Interviewer: A lone tryptophan sits among the helices of this binding site, with a run of glutamates nearby. The target is phosphoribosyl-ATP diphosphatase from Pseudomonadota, and the binder is a nanobody.

The target sequence is: MSLAALAETIARRKGADPDKSWTARLLASPEMAAEKFGEEAVEAIIEAVKGDRDRLVSEAADVIYHLLVMCAVNDITLADIERELERRSAQSGLAEKAARDQKSRG

The starting nanobody is: QVQLVESGGGMVQPGGSLRLSCAASGFTFSSYDMSWVRRAPGKGPEWVSTISHRLGKTYYADSVKGRFTISRDNAKNTLYLQMNSLKPEDTALYYCARITINFGDDSGDFHWGQGTQVTVSS

Modelled complex:
């Protein structure tokens, strides 16, 4: 499953029955969604420090899932995040171009 | 096979207390977040409380905050719900639920017990 597919699944579950979908429950519970993200982040840190590669892959997937849920609670989509990352890349390119133009005048 | 068996329900007067238990087997209990959900007569399911497996953080529906306390004993594979200051509105079938996240199919997010009846009336 791609990140885009995961984000789409999370978005669809906003309207799902919270008694049949834990994602729907988290989406209805802003504090819980944020706290679950924090817990998974700590678990990923622990596995990274231990060097347990398989466990870290598993915890990283949990971190990504809970991050996207926490964002969705605040009406932030994966596309919003991608646009911000692209903005930073475009800004960096313009800054580098400006720096080259200054150097080339001399 | 995952099994969840609730107990401790019964009849109680308003203002009374009950303690529900849920015996879990067939899975590593300490690895799962656990919830209580209730179904009042003629109503749909209502989430009551959740306890996280790693840090033991607790979460409550507004309707039960300050009155209900969720807890777990990982050594005994048992989930608990202490219910104080019970109201007639708390009358319901109470289910213990294991949380499992299935990204491909919503039907597997919760695994349910059989439920235990709580009746609050004078």
């Amino acid at each position: 499953m791609s990140l885009a597919a995961l984000a789409e699944t999370i978005a669809r579950r906003k309207g799902a029955d919270p008694d049949k979908s834990w994602t729907a429950r988290l989406l209805a519970s802003p504090e819980m969604a944020a706290e679950k993200f924090g817990e998974e982040a700590v678990e990923a840190i622990i596995e990274a420090v231990k060097g347990d590669r398989d466990r870290l892959v598993s915890e990283a997937a949990d971190v990504i899932y809970h991050l996207l849920v926490m964002c969705a609670v605040n009406d932030i989509t994966l596309a919003d995040i991608e646009r911000e990352l692209e903005r930073r890349s475009a800004q960096s390119g313009l800054a580098e171009k400006a720096a080259r133009d200054q150097k080339s005048r001399g | 096979q995952v099994q969840l068996v609730e107990s401790g329900g019964g009849m109680v007067q308003p203002g009374g207390s009950l303690r529900l238990s849920c015996a879990a087997s067939g899975f590593t209990f300490s690895s799962y977040d656990m919830s209580w959900v209730r179904r009042a007569p003629g109503k749909g399911p209502e989430w009551v409380s959740t306890i996280s497996h790693r840090l033991g953080k607790t979460y409550y529906a507004d309707s039960v905050k300050g009155r209900f306390t969720i807890s777990r004993d990982n050594a005994k594979n048992t989930l608990y719900l202490q219910m104080n200051s019970l109201k007639p509105e708390d009358t319901a079938l109470y289910y213990c639920a294991r949380i499992t996240i299935n990204f491909g199919d919503d039907s597997g997010d919760f695994h349910w017990g059989q439920g235990t009846q709580v009746t609050v009336s004078s």

How do they meet?

Designer: Every structure and binding effect here is a prediction, and nothing is measured. Numbering runs sequentially along each chain, without an antibody scheme. The tryptophan, target W22, is surrounded by binder T50, I99, I101, D109 and F110. The binder's CDR2 faces target E35, E39 and E43, while CDR3 reaches target R13.

Interviewer: What does D33Y do in the first round?

Designer: It is predicted to be severely damaging. Binder D33, in CDR1, forms a salt bridge with target K36, and with tyrosine the complex has no reliable modelled arrangement. Lost charge or added bulk could be responsible. D33 stays.

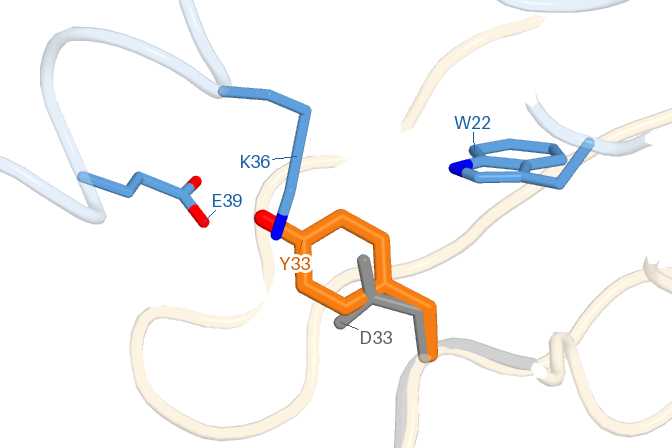
D33Y laid onto the earlier design's pose near target W22, K36 and E39, with the old side chain gray, the new one orange and target residues blue. In every panel, a dashed line is a polar contact in that particular model; only those that persist from model to model count as bonds in the text.

Interviewer: What about Y59F in CDR2?

Designer: It is predicted to be neutral. Either ring rests against target M32 and E35, so the hydroxyl seems to add little. The edit is not kept.

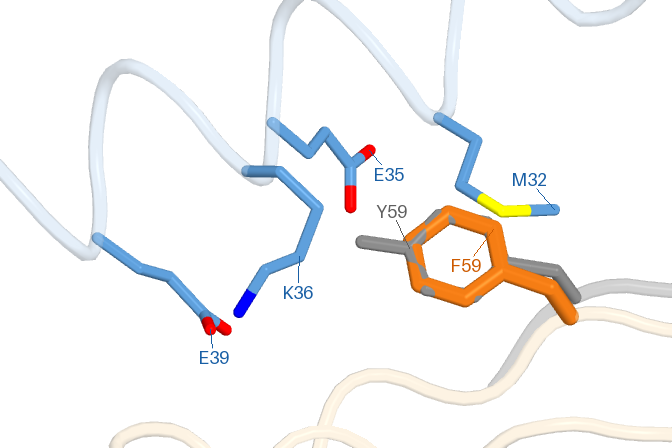
Y59F beside target M32, E35, K36 and E39.

Interviewer: And F103I in CDR3?

Designer: Predicted affinity hardly moves. Isoleucine holds the contacts with target M1 and L6 but no longer reaches Y65, while binder D109 gains hydrogen bonding to target T23. These changes may offset each other. F103 remains.

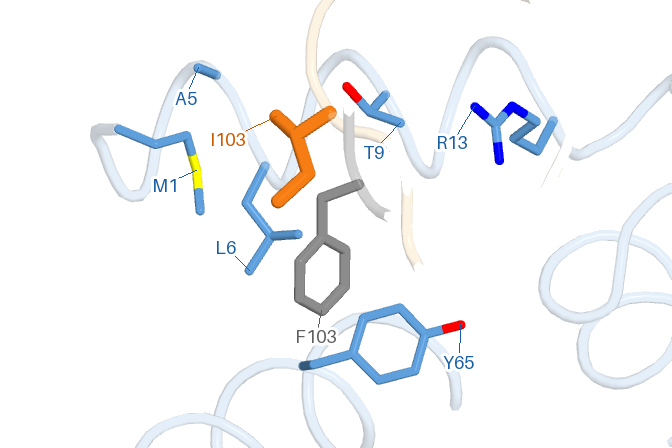
F103I with target M1, L6, R13 and Y65.

Interviewer: How does S31R fare?

Designer: Predicted affinity rises, making this the best design so far. The CDR1 serine has no lasting contact, whereas arginine lies against target R55. Binder R54 is no longer near R55, and binder Y59 leaves target E35. Arginines can stack despite their like charges, which may help, but the contacts do not clearly explain the gain.

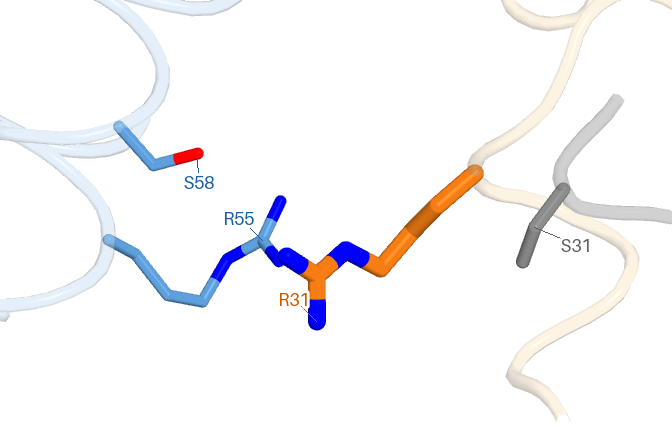
S31R near target R55 and S58.

Interviewer: What happens with R54Y and N102E together?

Designer: The pair scores below the best design so far and is dropped. In CDR2, tyrosine trades a salt bridge to target E43 for packing along E39, V42, E43 and I46. In CDR3, position 102 loses its backbone hydrogen bond to target R13 and only grazes T9 and R13. Binder D106 also loses its salt bridge to R13. Neither edit can be blamed alone.

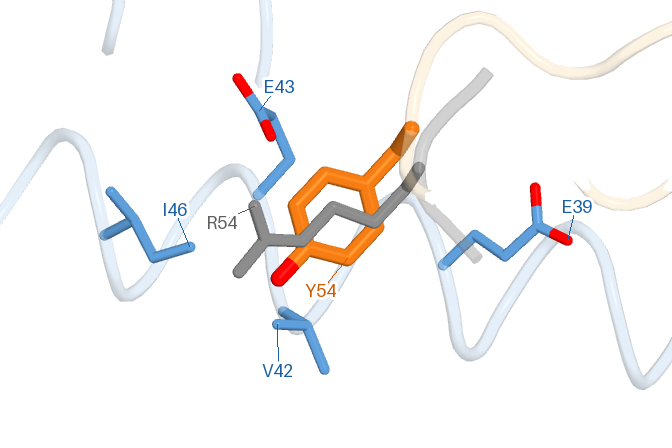
R54Y beside target E39, V42, E43 and I46.

Interviewer: What does I99M do?

Designer: Predicted affinity falls sharply, so I99 stays. Both side chains at this CDR3 position touch target W22, so the contacts leave the loss unexplained. Perhaps branched isoleucine fits the ring in a way that flexible methionine cannot.

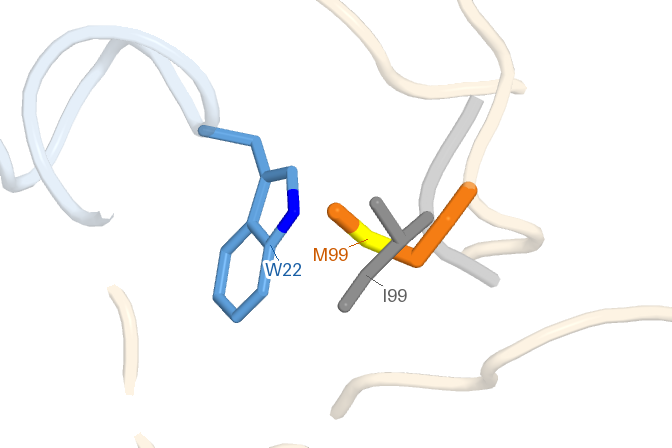
I99M next to target W22.

Interviewer: And S52D in CDR2?

Designer: It is predicted to be strongly deleterious and is discarded. Serine hydrogen bonds to target E39. Aspartate forms a salt bridge with target K36 but puts a negative charge beside E39. Binder Y59 gains a hydrogen bond to E39, and binder R31 comes off target R55. Repulsion between the acids plausibly outweighs the new bonds.

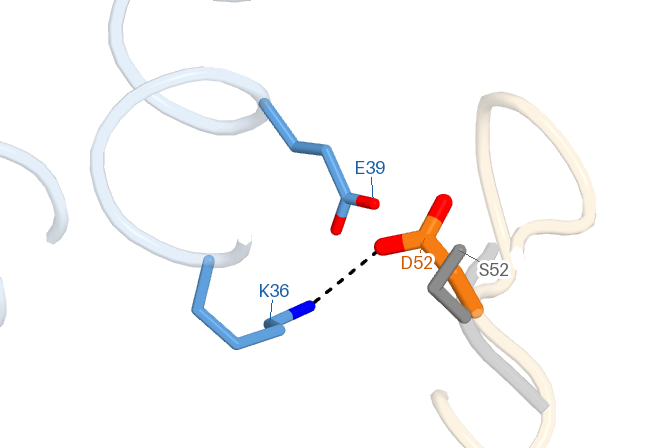
S52D with target K36 and E39.

Interviewer: What comes of D105P in CDR3?

Designer: Predicted affinity falls, and D105 is retained. In the best design so far, it makes a backbone hydrogen bond to target R13. Proline makes no persistent contact, and the salt bridge from binder D106 to R13 goes too. Its constrained backbone may reshape the loop.

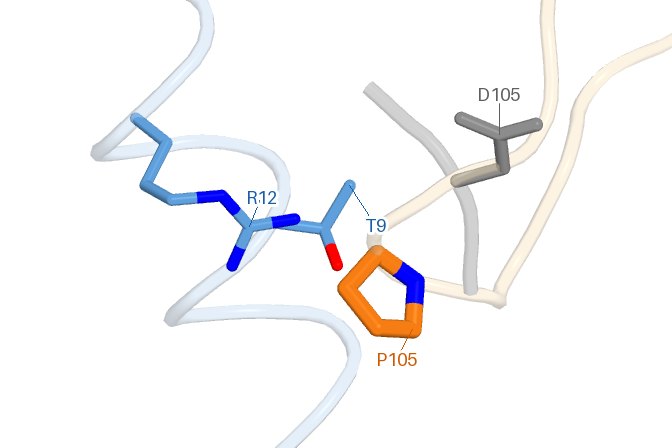
D105P near target T9 and R12, with the old binder laid onto the new pose.

Interviewer: How about S52Y with S107D?

Designer: Together they are predicted to be beneficial, and both enter the best design so far. Tyrosine gives up serine's hydrogen bond to target E39, but lies against W22, E35, K36 and E39 and hydrogen bonds to the backbone of M32. Position 107, in CDR3, only brushes target K20 before and after.

Other contacts shift. Binder T50 meets target M32, binder K57 meets target E35, and binder L55 swaps packing against target E39 for a backbone hydrogen bond. Binder R31 loses its packing with target R55, and binder Y59 a hydrogen bond to E35. Tyrosine looks the likelier contributor, though this round cannot separate the edits.

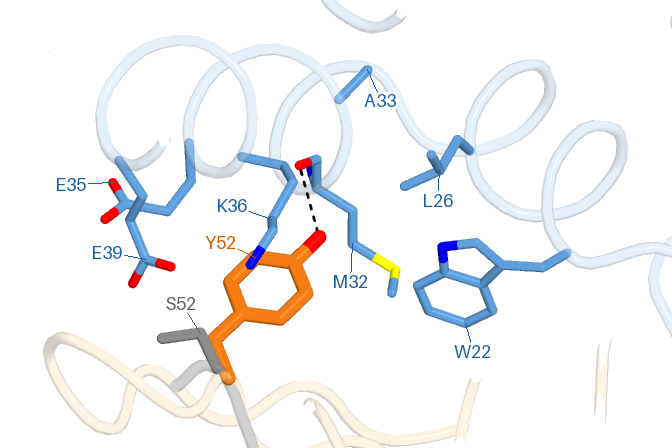
S52Y among target W22, M32, E35, K36 and E39.

Interviewer: What does R54F do?

Designer: It scores above the best design so far and is carried forward. Arginine touches target E39 and forms a salt bridge with E43. Phenylalanine loses the bridge but covers E39, V42, E43 and I46. Binder H53 gains a hydrogen bond to E43, while binder T50 leaves target M32 and binder D109 loses its hydrogen bond to target S21.

Valine, isoleucine and the glutamates' carbon stems apparently offer a nonpolar patch on this acidic helix. Tyrosine reaches the same residues, so that earlier loss may reflect N102E, the hydroxyl or the different surrounding sequence.

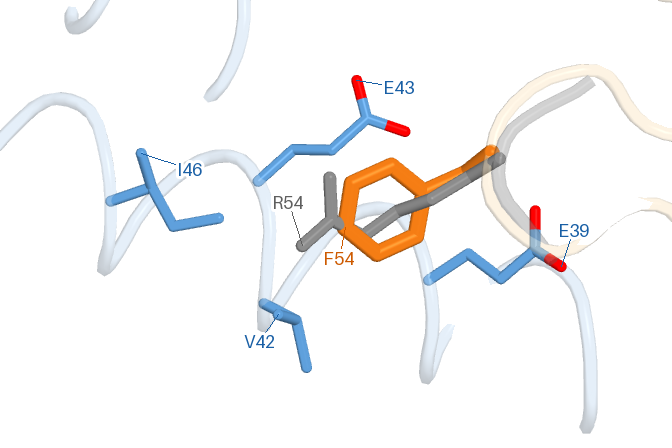
R54F beside target E39, V42, E43 and I46.

Interviewer: And D107S, which restores the serine?

Designer: It is predicted to be neutral, so D107 stays. Only a faint touch with target K20 disappears. This points to S52Y as the source of the gain in their shared round.

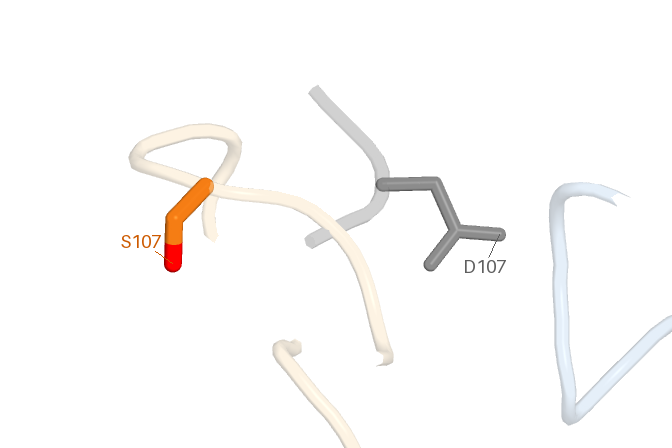
D107S with the old binder laid onto the new pose and no target residue close enough to draw.

Interviewer: How does G104L fare in CDR3?

Designer: It is predicted to be tolerated, without benefit, and is not kept. Glycine skims target M1 and R13, and leucine only skims R13, so the added bulk seems to find little to hold.

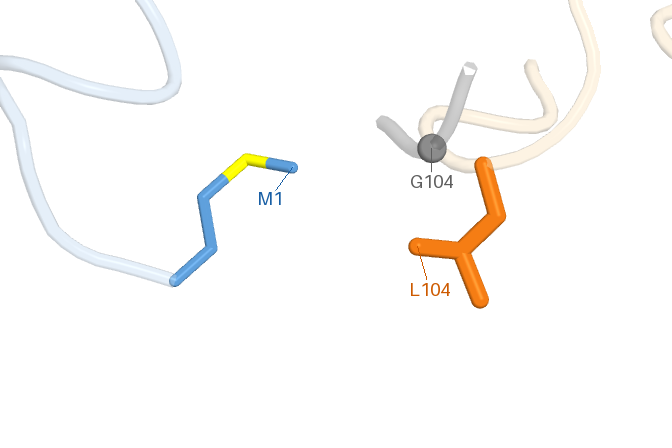
G104L near target M1.

Interviewer: What about L55F with D107R?

Designer: The pair scores about level with the best design so far, and neither is adopted. In CDR2, leucine lightly touches target E35 and E39, whereas phenylalanine sits against E39 and V42 with a backbone hydrogen bond to E39. Arginine at 107 finds no steady partner, and binder framework residue P45 loses contact with target K20. Closer packing in one place need not improve the whole.

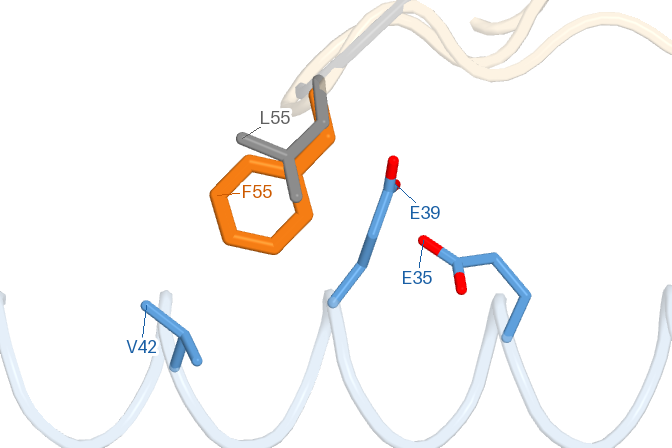
L55F with target E35, E39 and V42.

Interviewer: And G104F?

Designer: Predicted affinity is essentially unchanged. The ring turns a glancing contact with target M1 into packing, and binder D106 gains a salt bridge to target R12. Contacts near the target's chain end may be worth little. Glycine stays.

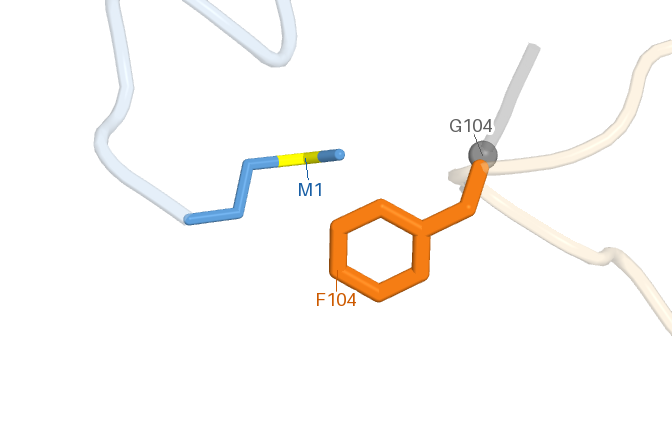
G104F near target M1.

Interviewer: What does F54L do?

Designer: It is predicted to be neutral, and F54 remains. Leucine still covers target E39, V42 and E43 but misses I46, suggesting that neither that reach nor an aromatic ring is essential.

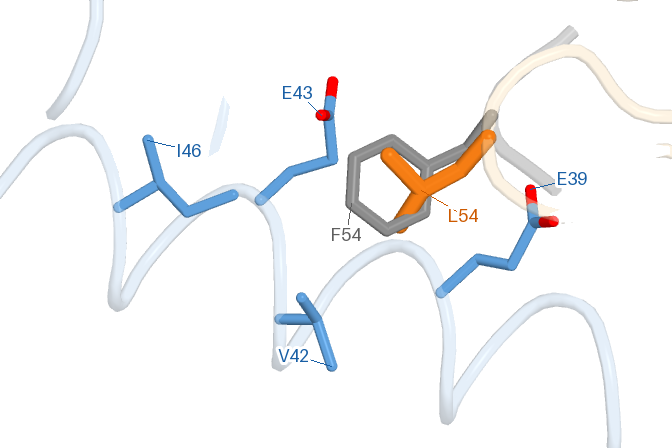
F54L beside target E39, V42, E43 and I46.

Interviewer: And F54L combined with I99D?

Designer: That combination is predicted to be highly damaging and is dropped. Leucine makes the same contacts as when it is tolerated alone, which implicates I99D. Aspartate still touches target W22, but burying a charge against that ring is probably costly. Since methionine also fares badly, shape seems to matter as well as nonpolar character.

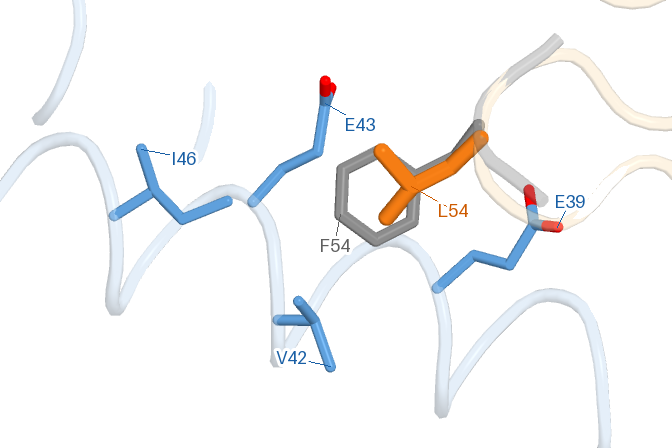
F54L, in the round with I99D, beside target E39, V42, E43 and I46.

Interviewer: Which design is best overall?

Designer: The one carrying S31R, S52Y, R54F and S107D. Its predicted affinity is far above that of the start, and its interface is modelled with confidence.

Its sequence is: QVQLVESGGGMVQPGGSLRLSCAASGFTFSRYDMSWVRRAPGKGPEWVSTIYHFLGKTYYADSVKGRFTISRDNAKNTLYLQMNSLKPEDTALYYCARITINFGDDDGDFHWGQGTQVTVSS

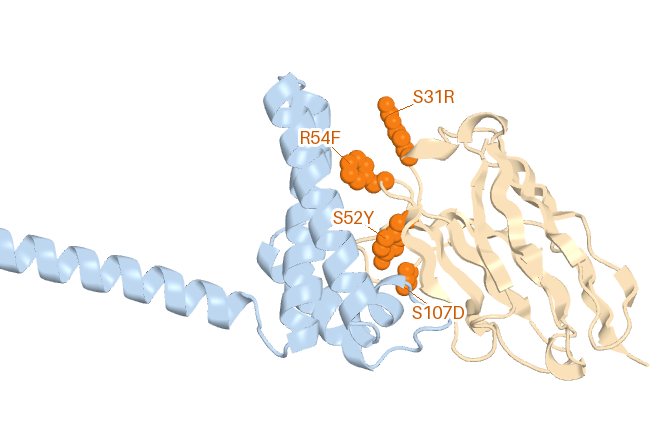
The whole final complex, with the target pale blue, the binder pale orange and side chains that differ from the start as orange spheres.

Interviewer: So what does this target want from a binder?

Designer: The predictions favor isoleucine at binder position 99 against target W22, and aspartate at 33 paired with target K36. Along the acidic helix, they favor tyrosine at binder position 52 and a nonpolar side chain at 54, either phenylalanine or leucine. Arginine is preferred to serine at 31. Binder positions 55, 59, 103, 104 and 107 accept the edits tried with little change.

They disfavor an acid at 52 beside target E39, tyrosine at 33, and methionine or aspartate at 99. They also disfavor proline at 105, possibly because it loosens the hold of CDR3 on target R13.